Side-chain recognition between a nanobody and a DUF1499 protein

The target was a DUF1499 domain-containing protein from a Gemmatimonadota bacterium, possibly represented here by a single domain. Its binding site comprised the end of a helix, a glycine-rich loop and the strand that follows. The effects described below are plausible but untested, since structures and outcomes alike were computed rather than measured.

Target sequence: MTLWSALTKGAVTTAPSSDDPDLCGRTYTIPFGDVWDAVVRLTAGGLRGWKMIRWDDDTGLVEAEVHGRMLNLTSDISVSVTLDVNAQTRVDLAARKRGRWGDLGANRRRVRRFVRELDRQLNASEDQILRTGRMGSAA

Starting nanobody sequence: EVQLVESGGGVVQPGGSLRLSCVASRITVSDEQMAWYRQTPGNQRDWLATILPSGGTLYADSVKGRFTVSRDNAKNTVYLQMNSLRPEDTALYYCRDTVYDYWGQGTLVTVSS

Co-folded model of the target and the binder:
């Protein structure tokens, strides 16, 4: 990978298996409906810069444009809320910057902020947030 | 400078109706994600309704079926039609552009006998 490729990369995704703690998404013991309502409130106005394009209550999906304050750092971000095999509520994000230039880490910061604000809005305690990935396996 | 100016607040009896207006300058409301919030003293602002550029609308459960958000693009104005008003709807009501975080000054609605 060239330095140019590193500077032009503008996509991030979360997964429970991620080695990066900011990109693990969330697994909550909180009911789907409560988590989904919080996601909708965040994307409909709770987070600055988010503009909802589509949402689907049945599938737990939001598709949004997210706008930066400067430098026209606009990304397409999807938020998925699902039930896992243990009936726990899973939240994942995928973000991709529009245009040819990298996002200067903006999408990673947006994912981290989203998750932090989601935890806050749900008033989630440490025991309501299940650890996943390598960190969760080592418990 | 972007300005959002709310109007239409007032005193109304329970069960009554009011229509709030939010007139925007220096932005085009049909291009924006516009929302209504309300606030009582000592509390955080509560989200009520959002209108999307597409015309799609979203509502908080507490107001669904009673409140309607709409807009008139020719007047660059967003509306909140409030029906079946209750005393707990008494609050300062704000219009907001949620993307760029512009807020109006608020308009007071009092629901009282």
């Amino acid at each position: 990978m060239t330095l140019w490729s590193a500077l032009t990369k503008g996509a991030v995704t979360t997964a429970p298996s991620s080695d990066d703690p900011d990109l693990c998404g969330r697994t909550y013991t909180i009911p789907f409906g409560d988590v989904w309502d919080a996601v909708v409130r965040l994307t409909a106005g709770g987070l600055r810069g988010w503009k909802m394009i589509r949402w689907d209550d049945d599938t737990g999906l939001v598709e949004a444009e997210v706008h930066g304050r400067m430098l026209n750092l606009t990304s397409d971000i999807s938020v998925s809320v699902t039930l896992d095999v243990n009936a726990q509520t899973r939240v994942d994000l995928a973000a991709r910057k529009r245009g040819r230039w990298g996002d200067l880490g903006a999408n990673r910061r947006r994912v981290r902020r989203f998750v932090r604000e989601l935890d806050r809005q749900l008033n989630a305690s440490e025991d309501q947030i299940l650890r996943t990935g390598r960190m969760g396996s080592a418990a | 400078e972007v300005q959002l100016v709310e109007s239409g607040g007032g005193v109304v009896q329970p069960g009554g109706s009011l229509r709030l207006s939010c007139v925007a300058s220096r932005i085009t409301v049909s291009d924006e994600q516009m929302a209504w919030y309300r606030q009582t003293p000592g509390n955080q602002r509560d989200w009520l309704a959002t209108i999307l550029p597409s015309g799609g609308t979203l509502y908080a459960d507490s107001v669904k079926g009673r409140f309607t958000v709409s807009r008139d693009n020719a007047k660059n104005t967003v509306y909140l039609q409030m029906n079946s008003l209750r005393p707990e709807d008494t609050a300062l009501y704000y219009c907001r552009d949620t993307v760029y975080d512009y807020w109006g000054q608020g308009t007071l609605v009092t629901v009282s006998s």

Residues are numbered sequentially along each chain, without an antibody numbering scheme. On the target, the helix contributed Arg41, Thr43 and Ala44, the loop ran from Gly45 to Gly49, and the strand region offered Trp50, Lys51, Met52 and Trp55, with His67 nearby. The nanobody met this surface with its three binding loops (CDR1, CDR2 and CDR3) and part of its framework. Each mutant was compared with its parent, the best design at that point.

With glutamine in place of the nanobody's Thr98, the complex was predicted to form far less readily. This CDR3 threonine had packed against the target's Gly45 and shared a backbone hydrogen bond with Gly49, whereas the mutant had no reliable placement. Glycine lets a partner approach very closely, which may have left little room for a longer side chain. Threonine was retained.

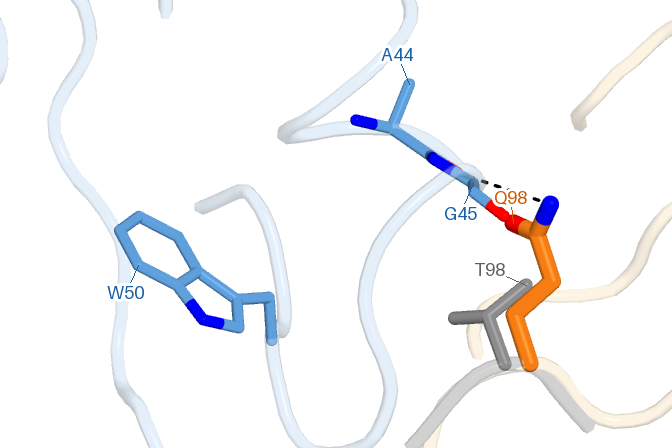
Glutamine (orange) in place of Thr98 (gray), with the target's Ala44, Gly45 and Trp50 in blue. Throughout, dashed lines are the polar contacts of just the one model drawn; the text goes by what most predictions agree on, which may be fewer bonds.

For valine in place of Leu58, in CDR2, the prediction was that binding went up. Leucine had rested on the target's Met52 and Trp55, and valine kept only the contact with Trp55. The position remained hydrophobic, but the contacts did not explain the gain. This mutant became the parent.

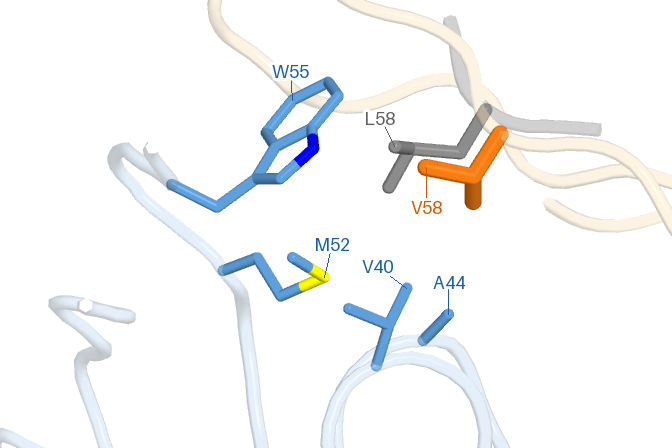
Valine in place of Leu58, near the target's Val40, Ala44, Met52 and Trp55.

The mutant with tyrosine in place of Leu52 was modelled as a much weaker binder than its parent. This CDR2 leucine also lay against the target's Met52 and Trp55, and with tyrosine no convincing complex emerged. A large, rigid ring with a polar tip probably fitted poorly where a flexible aliphatic group had been. The substitution was dropped.

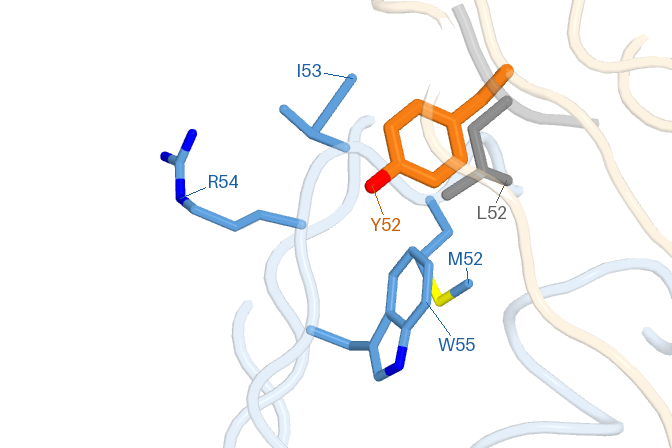
Tyrosine in place of Leu52, beside the target's Met52, Ile53, Arg54 and Trp55.

When leucine in place of Val99 was examined, the computed result was a large loss of binding. In CDR3, valine had hydrogen-bonded through its backbone to the target's Arg48 and Gly49 while packing on Gly49, Lys51 and His67. Leucine preserved only the packing on Gly49, and the nanobody's Thr50 also lost its packing against the target's Ala44. Valine branches close to the backbone and favors an extended chain, which may have supported those hydrogen bonds, and it stayed.

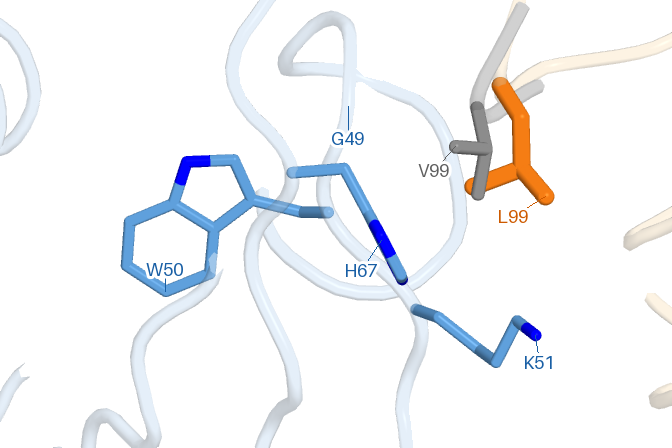
Leucine in place of Val99, with the target's Gly49, Trp50, Lys51 and His67.

The mutant with threonine in place of Ser54 was expected to bind about as well as the parent. This CDR2 serine had made no persistent contact, and threonine only grazed the target's Ile53. An extra methyl group at the rim apparently mattered little, and the parent was unchanged.

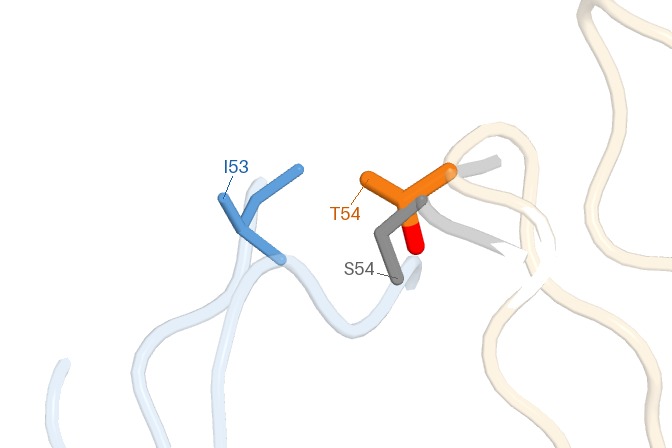
Threonine in place of Ser54, near the target's Ile53.

Upon introduction of leucine in place of Thr98, the modelled complex formed much less readily. Leucine still packed on the target's Gly45 and made a backbone hydrogen bond to Gly49 that threonine lacked in this parent. The nanobody's Trp47 and Val58 even gained contacts with the target's Gly45 and Ala44, respectively. However, its Arg96 lost a hydrogen bond to the Gly45 backbone, and its Val99 lost both packing and hydrogen bonding with Gly49. The larger side chain seemed to disturb its neighbors' hold on the loop, and it was rejected.

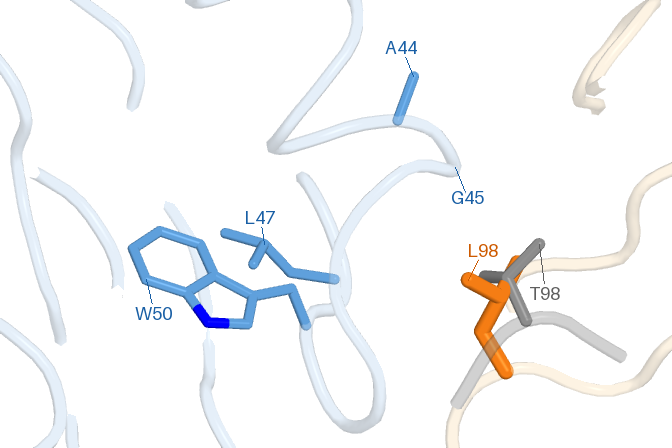
Leucine in place of Thr98, with the target's Ala44, Gly45, Leu47 and Trp50.

The forecast for phenylalanine in place of Thr98 was that binding fell sharply. Where threonine had nestled against the target's Gly45, the ring left the nanobody without a well-defined position. Polar, aliphatic and aromatic replacements had now all fared poorly, suggesting a need for threonine's compact shape or its hydroxyl. Thr98 remained.

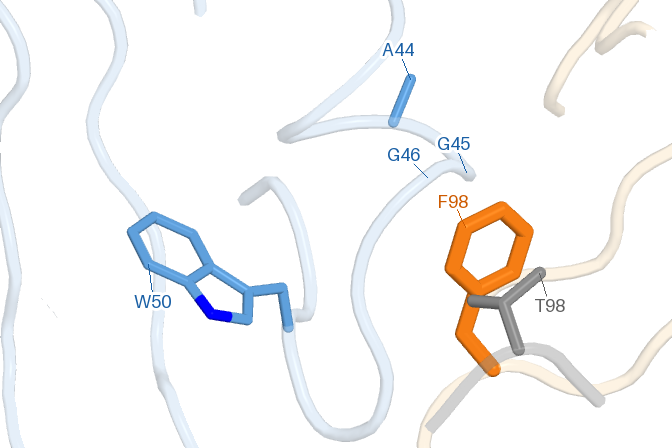
Phenylalanine in place of Thr98, beside the target's Ala44, Gly45, Gly46 and Trp50.

Relative to the parent, the mutant with tryptophan in place of Gln33 was a far weaker binder by prediction. This CDR1 glutamine had hydrogen-bonded to the target backbone at Thr43, Ala44, Trp50 and Met52, and packed on Ala44 and Lys51. Its slender amide, both a donor and an acceptor, thus bridged helix and strand. A bulky indole presumably could not reproduce that arrangement. No dependable binding geometry was found, and glutamine was kept.

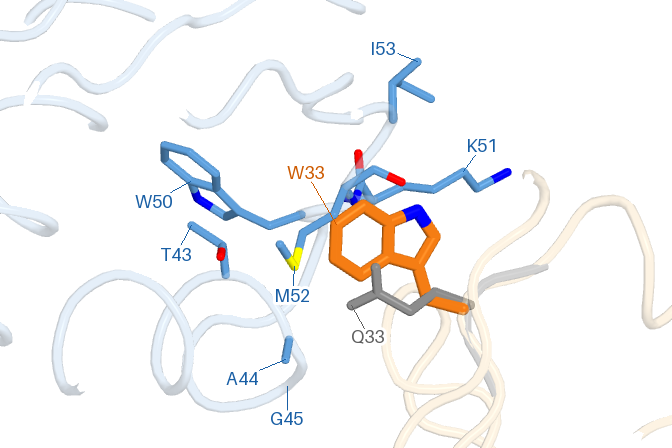
Tryptophan in place of Gln33, overlaid on the parent's pose, with target residues including Thr43, Ala44, Trp50, Lys51 and Met52.

Aspartate in place of Thr28 and phenylalanine in place of Val58 were examined together, and the result was a predicted gain in binding. Position 28, in CDR1, had no lasting contact with the target before or after. At position 58, valine had reached only the target's Trp55, whereas phenylalanine spanned Val40, Met52 and Trp55. Broader coverage of this hydrophobic patch was a plausible explanation, although neither substitution was tested alone. Both passed into the new parent.

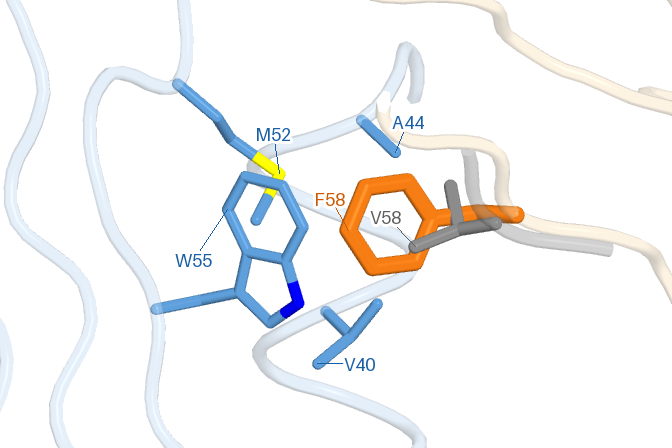
Phenylalanine in place of Val58, with the target's Val40, Ala44, Met52 and Trp55.

A mutant with lysine in place of Leu52 and asparagine in place of Val99 was expected to bind far more weakly than the parent. It could not be placed on the target with any certainty. Lysine brought a charge to a position that had packed on the target's Met52 and Trp55, while asparagine put a polar group where valine had met Gly49, Lys51 and His67. Either could have been responsible, and neither was kept.

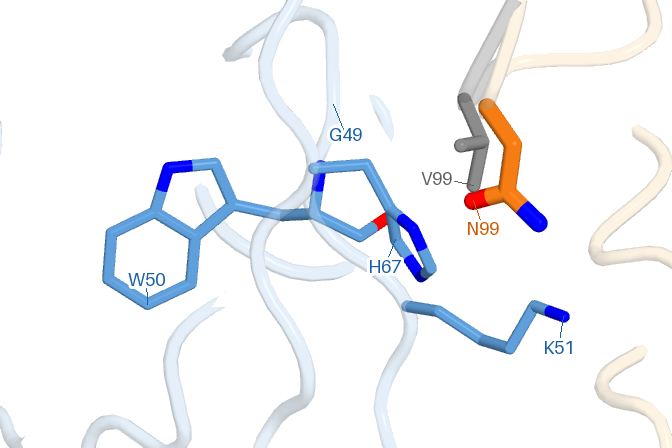
Asparagine in place of Val99, overlaid on the parent's pose, with the target's Gly49, Trp50, Lys51 and His67.

With glutamate in place of Gln33, the complex was computed to form far less readily. Glutamine's network with the target backbone gave way to an uncertain placement, although the two side chains are nearly identical in shape. Charged glutamate cannot donate hydrogen bonds to backbone carbonyls and is costly to bury, so matching the size was apparently insufficient. The parent stood.

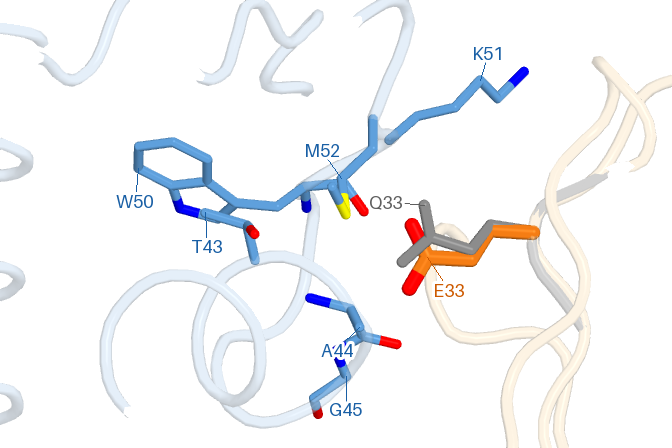
Glutamate in place of Gln33, overlaid on the parent's pose, with the target's Thr43, Ala44, Gly45, Trp50, Lys51 and Met52.

For alanine in place of Gly56 together with tyrosine in place of Phe58, predicted binding was steeply down. In CDR2, glycine had just brushed the target's Trp55 and phenylalanine had covered Val40, Met52 and Trp55, but the mutant lacked a credible binding mode. The added methyl might have strained the nanobody's loop, or the added hydroxyl might have intruded on the hydrophobic patch. The effects could not be separated, and both substitutions were discarded.

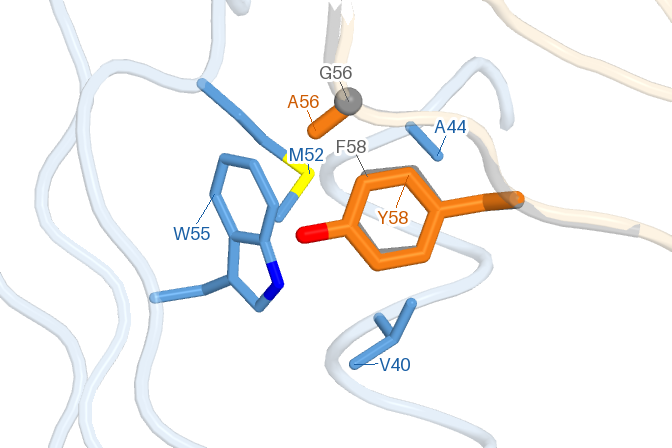
Tyrosine in place of Phe58 and alanine in place of Gly56, overlaid on the parent's pose, with the target's Val40, Ala44, Met52 and Trp55.

The mutant with valine in place of Leu52 was modelled as a stronger binder than its parent. Valine gave up leucine's contact with the target's Met52 but stayed against Trp55. Lost packing could not itself explain the gain, though a preference for a compact nonpolar group would also fit the results with tyrosine and lysine. This mutant became the parent.

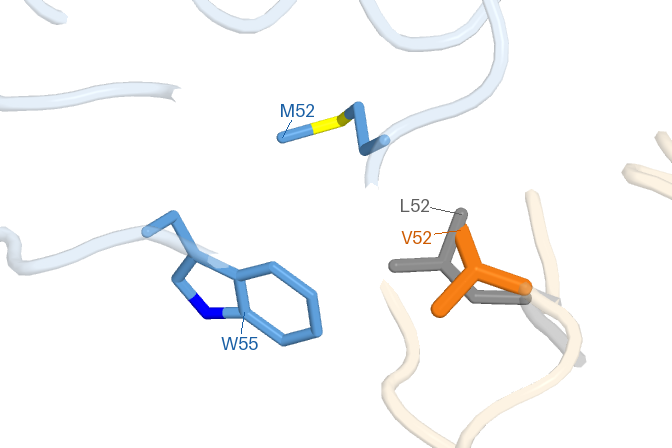
Valine in place of Leu52, with the target's Met52 and Trp55.

Examination of asparagine in place of Phe58 gave a large predicted loss of binding. The ring had lain across the target's Val40, Met52 and Trp55, and without it no trustworthy complex was obtained. Since leucine and the smaller valine had both been accommodated here, polarity was a likelier cause than size alone. Phenylalanine was retained.

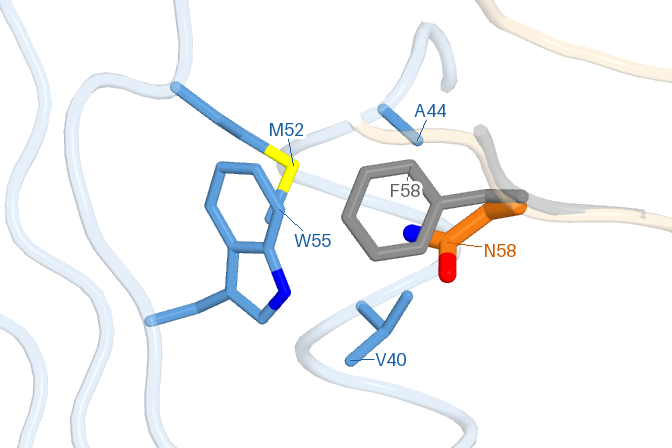
Asparagine in place of Phe58, overlaid on the parent's pose, with the target's Val40, Ala44, Met52 and Trp55.

The mutant with tyrosine in place of Gln33 was expected to show much weaker binding than the parent, and its position on the target was unresolved. Tyrosine can donate and accept hydrogen bonds, but its hydroxyl sits on a large ring, probably out of register with the backbone groups that glutamine reached. Glutamine again stayed.

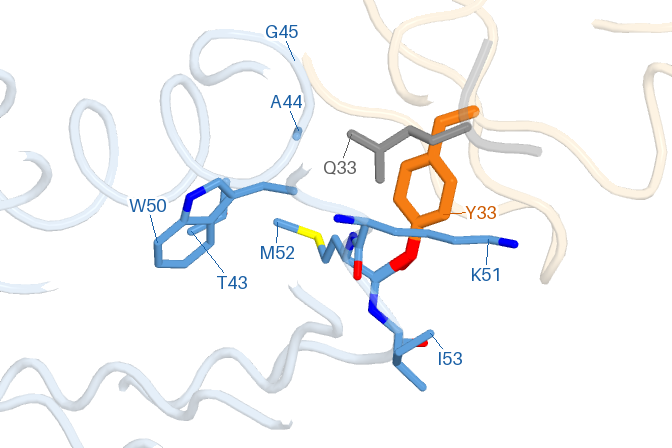
Tyrosine in place of Gln33, with target residues including Thr43, Ala44, Trp50, Lys51 and Met52.

The best design overall carried aspartate in place of Thr28, valine in place of Leu52 and phenylalanine in place of Leu58. It was predicted to bind far better than the starting nanobody, with a confidently modelled interface.

Final nanobody sequence: EVQLVESGGGVVQPGGSLRLSCVASRIDVSDEQMAWYRQTPGNQRDWLATIVPSGGTFYADSVKGRFTVSRDNAKNTVYLQMNSLRPEDTALYYCRDTVYDYWGQGTLVTVSS

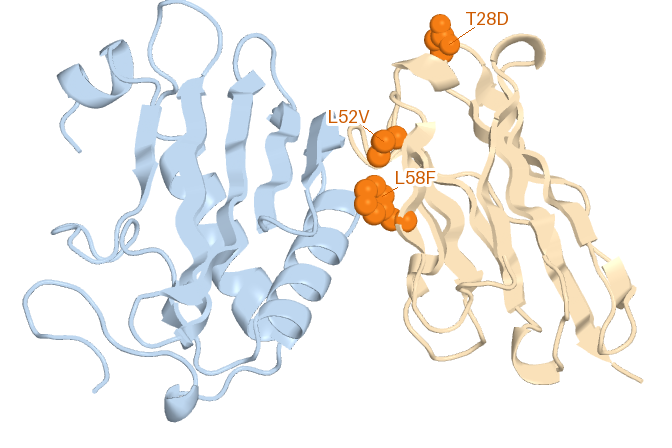
The final complex, with the target in pale blue, the nanobody in pale orange and the side chains that differ from the start as orange spheres.

The predictions favored a binder that satisfied the target's exposed backbone and covered the hydrophobic patch beside it. On the nanobody, the preferred residues were glutamine at position 33, bridging helix and strand, and compact, branched Thr98 and Val99 against the glycine-rich loop. Backbone groups of the target were also engaged by the nanobody's Asp31, Tyr37, Thr50 and Arg96, none of which was varied. Over the target's Val40, Met52 and Trp55, the best pairing was a small aliphatic residue at position 52 with a nonpolar ring at position 58. The predictions argued against aromatic or acidic replacements at 33, larger side chains at 98 and 99, a bulky ring at 52 and a polar amide at 58.